# A minibinder for a Spirochaetota bS18 acetyltransferase

A tryptophan on a β-strand sits at the heart of this binding site, with hydrophobic and acidic side chains around it. The target is the [ribosomal protein bS18]-alanine N-acetyltransferase of an unclassified Spirochaetota bacterium, possibly just one domain of it. All structures and binding outcomes here come from computation, not measurement.

Target sequence: MIINIRKALFTDIDHILEIEQESINSWTPTQFIQELSNEFSTFLVCEYNNSIAGYIIAWKIADEIQLNSIAVKRSFRKQGIGSRLLSEICKDDSGRSFTSVFLEVRSGNSDAIRFYTDNGFTKTGLREKYYNDDDAVLMEKKL

Starting minibinder, 78 residues: KFDKEKYKELEKLYEELLKIDDDDDPEKFKEIKKKLKDLFSDDGPFSRPFKKILDAANDAETLKFNVRKMLKIMEARM

A model of the two together, with the target as the first chain:
């Protein structure tokens, strides 16, 4: 079992879109491509035996991290890939230390909420109709 | 961390932005982007990162996505 986390490349986008389509996430191909070039963005993929198994996109803003998207391919779930991706974006970056990670997640996505809770996130609020068909639970992990 | 008045102004500009398409209104796109950047021209917390986020958006769809995320970032921290 070989797991490697690296920066996303343009050639990864089709595989990332396949993973994204397994969940109710509204990211478009254009949005993924834009993140590849954003200097404020950290866009990583997890390779598992040379296959793209998951990805994470976060914005590092001042001393905080905004987690914008994370997904693990359904066939590779429950092997710690999501926790590895989270850990990777939380690392100090060029002498920068971060104080918190913030995210929004569909209130009906109990598996994702449990995943975040298990990784040290707590609920901080609710945003009604943030998604077309659901509310958003706001969560924070203090670092 | 964030001024409520800045949040209200960003929200107003976002509502204007939702009404445009850069294919139909390229000058309006430029005008709104300039107003957004001017809103963060000070030395406030996040002003420099937010200007970078705004600068990265070169079409209306991307600008809408980025500004919506900026609103959520501010809201969560007020």
């Amino acid at each position: 079992m070989i797991i490697n986390i690296r920066k996303a490349l343009f050639t990864d986008i089709d595989h990332i879109l396949e993973i994204e389509q397994e969940s109710i996430n509204s990211w478009t191909p254009t949005q993924f491509i834009q993140e590849l070039s954003n200097e404020f963005s950290t866009f990583l993929v997890c390779e598992y035996n040379n296959s793209i198994a998951g990805y994470i996109i976060a914005w590092k803003i001042a001393d905080e991290i905004q987690l914008n998207s994370i997904a693990v391919k359904r066939s590779f779930r429950k092997q710690g890939i999501g926790s590895r991706l989270l850990s990777e974006i939380c690392k100090d970056d060029s002498g920068r230390s971060f104080t918190s990670v913030f995210l929004e997640v569909r209130s009906g996505n109990s598996d994702a909420i449990r995943f975040y809770t298990d990784n040290g996130f707590t609920k901080t609020g609710l945003r009604e109709k943030y998604y077309n068909d659901d509310d958003a639970v706001l969560m924070e992990k203090k670092l | 961390k964030f001024d409520k008045e800045k949040y209200k102004e960003l929200e107003k500009l976002y509502e204007e932005l939702l009404k445009i398409d850069d294919d139909d209104d390229p000058e309006k796109f430029k005008e709104i982007k300039k107003k957004l950047k001017d809103l963060f021209s000070d030395d406030g917390p996040f002003s420099r990162p937010f200007k970078k986020i705004l600068d990265a958006a070169n079409d209306a769809e991307t600008l809408k996505f980025n500004v919506r995320k900026m609103l959520k970032i501010m809201e969560a921290r007020m």

The binder meets the target mainly through helices 3 and 4, both of which reach target Trp59. Each round makes one or more changes to the incumbent, the best design so far, and is judged against it. Changed residues always belong to the binder, and the partners they touch to the target.

## The hydrophobic surface around target Trp59 and Ile61

Round 1 changes Phe46 to His in helix 3, where the phenyl ring lies against target Ile61, Ala62 and Glu64. The design ranks higher and becomes the incumbent. His46 rests only on Ala62, so added contact cannot explain the gain. A smaller, more polar ring may suit a spot so near the target's acidic side chains.

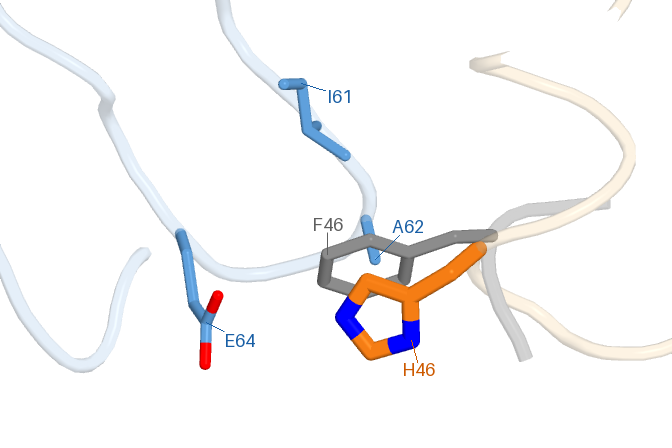
Phe46 to His near target Ile61, Ala62 and Glu64, with the old side chain gray, the new one orange and target residues blue. Each close-up shows one of several predicted models, with close polar atoms joined by dashes; a bond that most other predictions lack is treated as absent in the text.

In round 2, the change is Phe65 to Tyr, at a helix 4 position touching target Trp27 and Gln31. Computed binding goes down, and Phe65 stays. The tyrosine leaves both partners for target Trp59, which suggests that the added hydroxyl fits poorly where the phenyl ring sits.

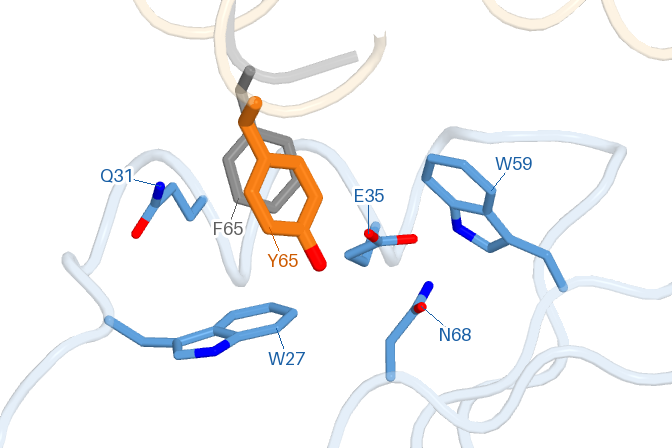
Phe65 to Tyr, with target Trp27, Gln31 and Trp59.

Round 3 takes Ile53 to Phe in helix 3, where the isoleucine nestles among target Phe40, Trp59 and Ile61. The ranking is about level, and the change is not kept. The ring reaches target Asn38 and Ser41 as well as Phe40 and Trp59, but leaves Ile61. Binder Pro45, Arg48 and Pro49 gain contacts while Ala56 loses its hold on target Gln34 and Phe40, so gains and losses may cancel.

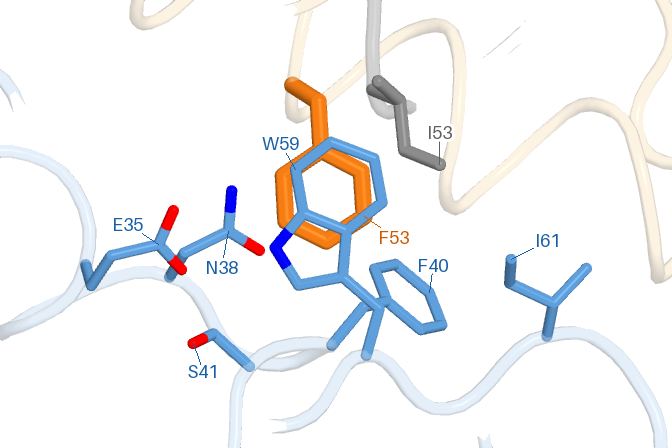
Ile53 to Phe among target Asn38, Phe40, Ser41, Trp59 and Ile61.

## The strands carrying target Glu64 and Gln66

Round 4 changes Arg77 to Lys near the end of helix 4. The arginine forms a salt bridge with target Glu64 and lies against both it and Phe102. Predicted affinity is lower, so arginine remains. Lysine makes the same contacts, which leaves the loss unexplained, though arginine's flat guanidinium may engage a carboxylate better.

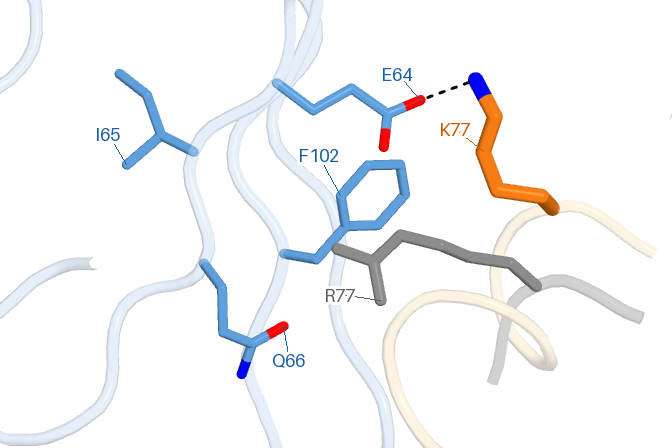
Arg77 to Lys beside target Glu64 and Phe102.

Round 5 combines Phe50 to Asn, Ile73 to Val and Ala76 to Gly. Phe50 in helix 3 touches target Ile61; in helix 4, Ile73 meets Trp59, Ile61 and Gln66, and Ala76 just grazes Leu138. The design ranks far lower and is dropped. It has no reliably predicted bound arrangement, so its contacts are unknown. Loss of hydrophobic bulk is a plausible cause, but no single change can be blamed.

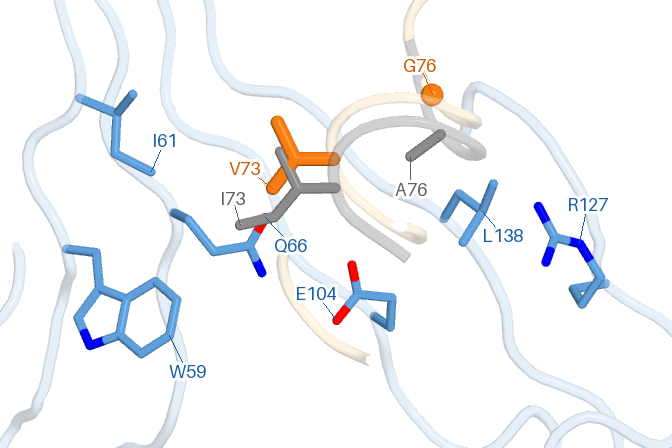
Ile73 to Val and Ala76 to Gly, with target Trp59, Ile61, Gln66 and Leu138.

Round 6 makes the change of Ala76 to Gly alone, removing the methyl group that brushes target Leu138. Computed binding is essentially unchanged, and the incumbent stands. Glycine makes only glancing contact with target Arg127. The previous round's large loss therefore probably involves position 50, position 73 or both.

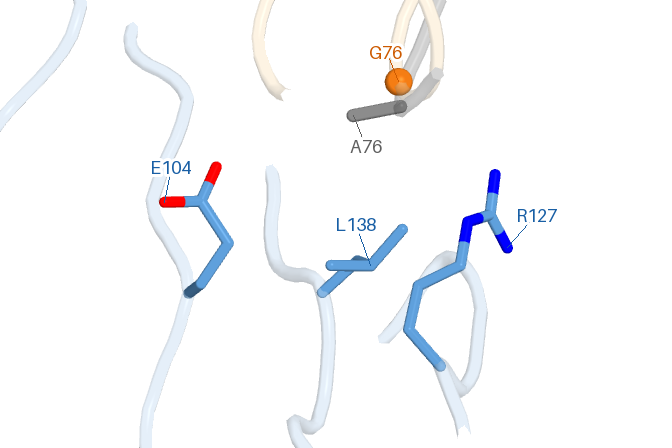
Ala76 to Gly near target Glu104, Arg127 and Leu138.

## The helix and loop from target Gln34 to Phe40

Round 7 brings together Phe50 to Leu, Ile53 to Leu and, in helix 4, Thr62 to Ile. Beforehand, Phe50 touches target Ile61, Ile53 touches Phe40, Trp59 and Ile61, and Thr62 touches Gln34. The combination is computed to be unfavorable and is set aside. Leu50 keeps Ile61, and Ile62 spreads over target Thr30, Gln31 and Gln34. Leu53 keeps Trp59 but trades Phe40 and Ile61 for Asn38. All the new side chains are hydrophobic, so shape may be the problem.

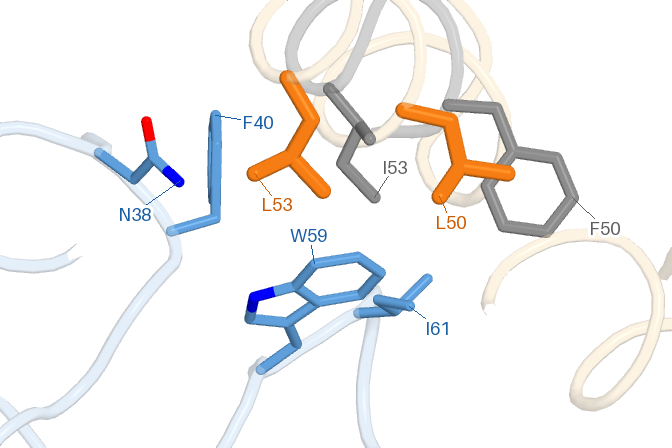
Ile53 to Leu and Phe50 to Leu, with target Asn38, Phe40, Trp59 and Ile61.

Round 8 changes Ala56 to Tyr, Lys69 to Leu and Glu75 to Asp. Ala56 in helix 3 rests on target Phe40 and has a backbone hydrogen bond to Gln34. In helix 4, Lys69 lies along target Trp59, hydrogen-bonds to Asn68 and forms a salt bridge with Glu104, while Glu75 touches Arg127. Predicted affinity is far lower, and nothing carries forward.

Tyr56 moves to target Asn38 and Glu39, hydrogen-bonding to the latter, and Asp75 gains a salt bridge and a backbone hydrogen bond with Arg127. Leu69 retains only Trp59. Losing the lysine's polar partners is a likely cost, although the bulky tyrosine could also contribute.

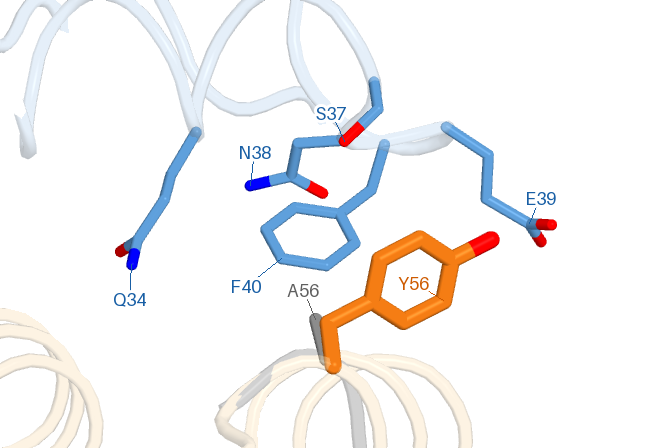
Ala56 to Tyr, with target Gln34, Asn38, Glu39 and Phe40.

## The patch spanning target Glu64, Glu104 and Tyr130

Round 9 takes Arg77 to His, replacing the side chain that pairs with target Glu64 and leans on Phe102. This design ranks lower and is not kept. Histidine offers only a hydrogen bond to Glu64, and binder Phe50 loses target Ile61. Taken with the lysine result, this suggests that both arginine's reach and its charged head group matter.

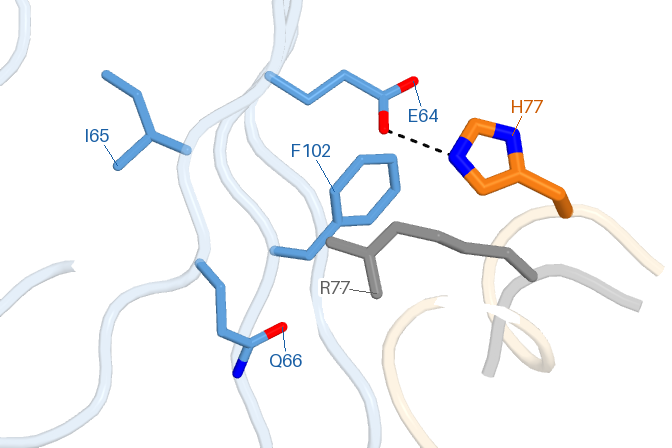
Arg77 to His beside target Glu64 and Phe102.

Round 10 changes Asp23 to Glu, Arg68 to Ser and Lys72 to Leu. Asp23 is a loop residue with no lasting target contact. In helix 4, Arg68 hydrogen-bonds to the backbone of target Tyr130, and Lys72 lies against that tyrosine. Predicted affinity is about the same, so the incumbent stays. Ser68 also hydrogen-bonds to Tyr130, Leu72 touches Glu104, Arg127 and Tyr130, and binder Phe65 trades target Gln31 for Trp59. These positions seem tolerant, unless opposing effects cancel.

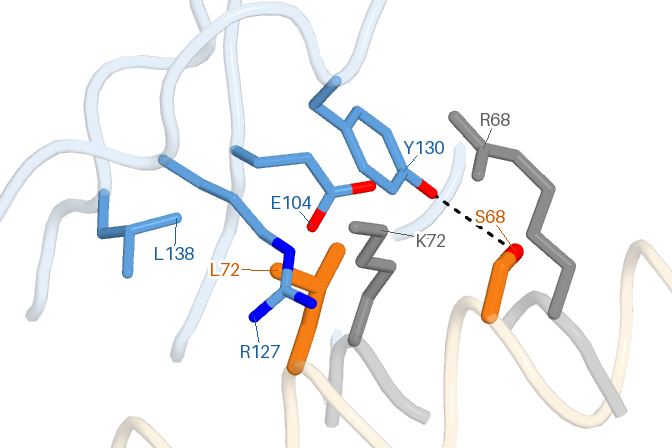
Lys72 to Leu and Arg68 to Ser near target Glu104, Arg127 and Tyr130.

Round 11 changes Lys72 to Tyr, Glu75 to Tyr and Arg77 to Trp. Their respective target partners are Tyr130, Arg127, and Glu64 with Phe102. Computed binding goes down sharply, and the design is discarded. Tyr72 now meets target Gln66, Phe102, Leu103 and Leu138 and hydrogen-bonds to the backbone of Leu103 and Met139. Tyr75 touches Leu138, and Trp77 has a hydrogen bond to Glu64 in place of the salt bridge. The whole binder shifts, with Phe50, Ala56 and Phe65 losing contacts, perhaps because the large rings cannot fit the original placement.

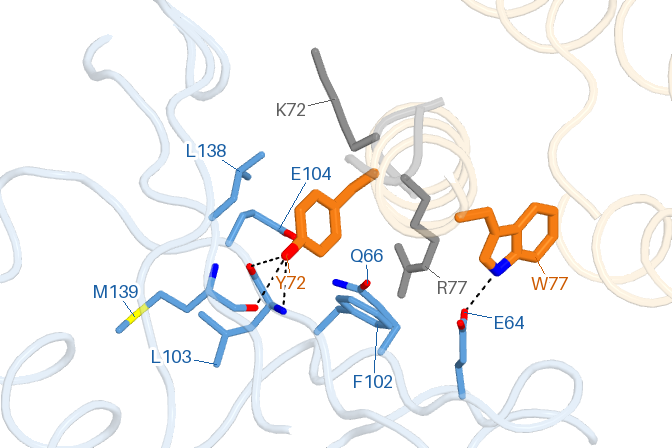
Lys72 to Tyr and Arg77 to Trp, with target Glu64, Gln66, Phe102, Leu103 and Leu138.

Round 12 pairs Lys72 to Leu with Ala76 to Arg. The lysine rests on target Tyr130, and the alanine scarcely reaches Leu138. The pair is computed to be favorable, and both changes enter the incumbent. Leu72 touches target Glu104 and Tyr130, while Arg76 forms a salt bridge with Glu64, hydrogen-bonds to Gln66 and lies on Phe102.

In helix 3, contact with target Phe40 passes from Ile53 and Ala56 to Arg48, Pro49 and Lys52, and Ala56 loses its bond to Gln34. Arg76 is the likelier source of the gain, since Leu72 also appears in a neutral round, but neither change is made alone.

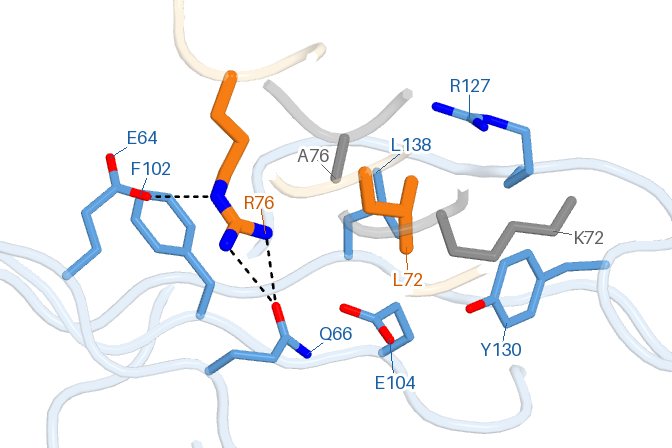
Lys72 to Leu and Ala76 to Arg, with target Glu64, Gln66, Phe102, Glu104 and Tyr130.

Round 13 changes Arg76 to Glu, reversing the charge that faces target Glu64, Gln66 and Phe102. The variant ranks lower, and Arg76 stays. Glutamate keeps Phe102 but loses the salt bridge and hydrogen bond, and it sits close to the negative charge of target Glu104. This supports a preference for positive charge at position 76.

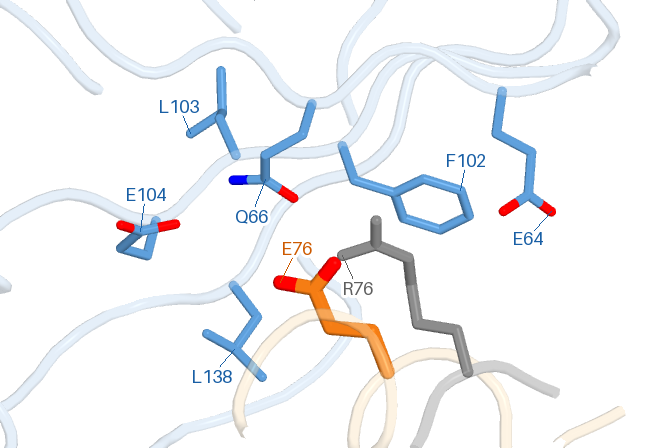
Arg76 to Glu among target Glu64, Gln66, Phe102 and Glu104.

## The rim at target Phe40 and Gln34

Round 14 changes Pro49 to Gln in helix 3 and Asp59 to Gly in the following loop. The proline touches target Phe40 and Ile61, and the aspartate hydrogen-bonds to Gln34. The ranking hardly moves, and neither change is kept. Gln49 holds Ile61 and adds a hydrogen bond to the backbone of target Ala62. Gly59 has no stable partner and binder Asn58 also lets go of Gln34, which may offset that addition.

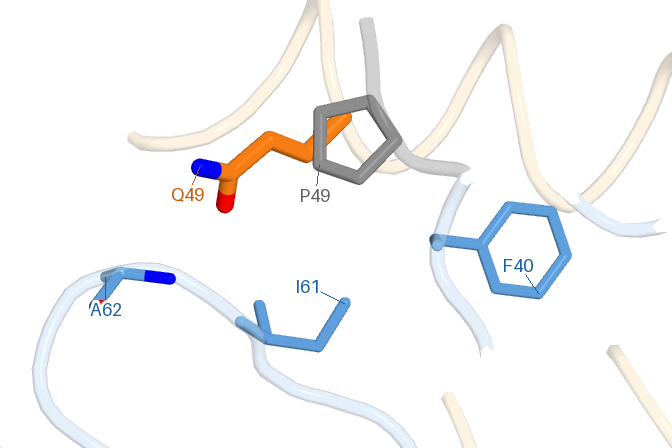
Pro49 to Gln near target Phe40, Ile61 and Ala62.

Round 15 takes Pro49 to Ala, removing the ring that meets target Phe40 and Ile61. Computed binding holds about steady, so proline remains. Alanine only skims Ile61 and several neighboring contacts lapse, but binder Ile53 and Ala56 return to Phe40. Helix 3 appears to have more than one way to cover that ring.

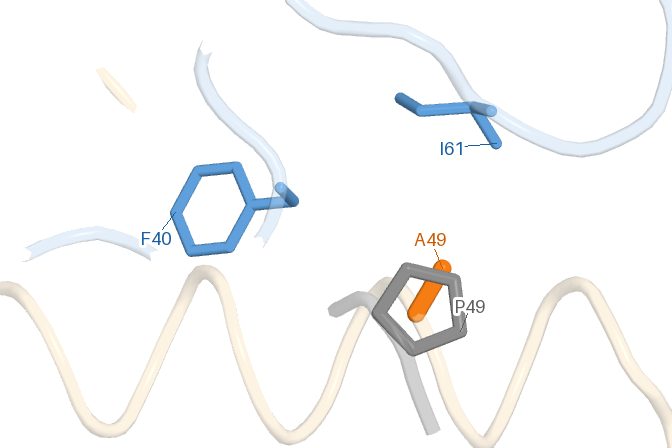
Pro49 to Ala, with target Phe40 and Ile61.

Round 16 combines Lys52 to Tyr, Thr62 to Val and Glu75 to Lys. Lys52 lies against target Glu39 and Phe40, Thr62 touches Gln31 and hydrogen-bonds to Gln34, and Glu75 forms a salt bridge with Arg127. Predicted affinity is higher, and this design becomes the incumbent. Tyr52 keeps the same partners, Val62 touches both glutamines without the hydrogen bond, and Lys75 puts a positive charge near Arg127. These contacts do not explain the gain. Better packing by the tyrosine or valine may outweigh the charge repulsion, but the effects cannot be separated.

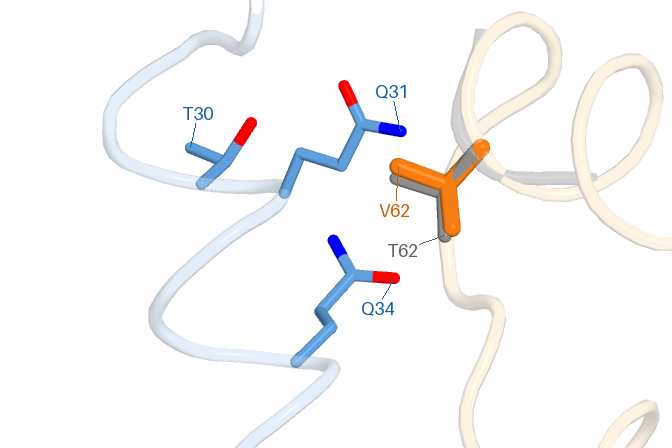
Thr62 to Val beside target Thr30, Gln31 and Gln34.

## The whole interface

The round 16 design is the best overall and ranks far higher than the start. It carries Phe46 to His, Lys52 to Tyr, Thr62 to Val, Lys72 to Leu, Glu75 to Lys and Ala76 to Arg, and its interface is predicted with confidence.

Final sequence: KFDKEKYKELEKLYEELLKIDDDDDPEKFKEIKKKLKDLFSDDGPHSRPFKYILDAANDAEVLKFNVRKMLLIMKRRM

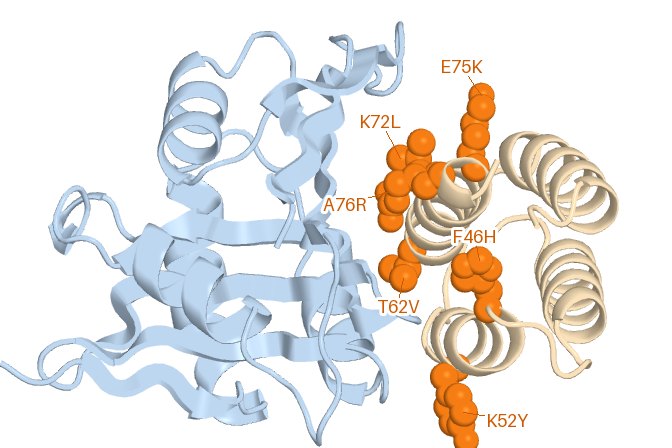
The final complex, with the target pale blue, the binder pale orange and side chains that differ from the start as orange spheres.

The predictions favor a hydrophobic center flanked by positive charges aimed at the target's acidic residues. Binder Phe50, Ile53 and Ile73 cover target Trp59 and Ile61, and position 65 does better with phenylalanine than tyrosine beside target Trp27. Arginines at binder positions 76 and 77 pair with target Glu64, with Arg77 also reaching Asp63, and single changes support both. Binder Lys69 links target Trp59 and Glu104, though the evidence for it, as for Phe50 and Ile73, comes only from combined changes.

At the binder's edges, the predictions favor histidine over phenylalanine at 46, accept leucine at 72, and favor Tyr52, Val62 and Lys75 as a set. Position 49 seems tolerant, and a salt bridge to target Arg127 appears dispensable. They argue against an acid at 76 and against lysine or histidine at 77. They also disfavor combinations that shrink the hydrophobic center, remove the charge of Lys69 or crowd the end of helix 4 with aromatic rings.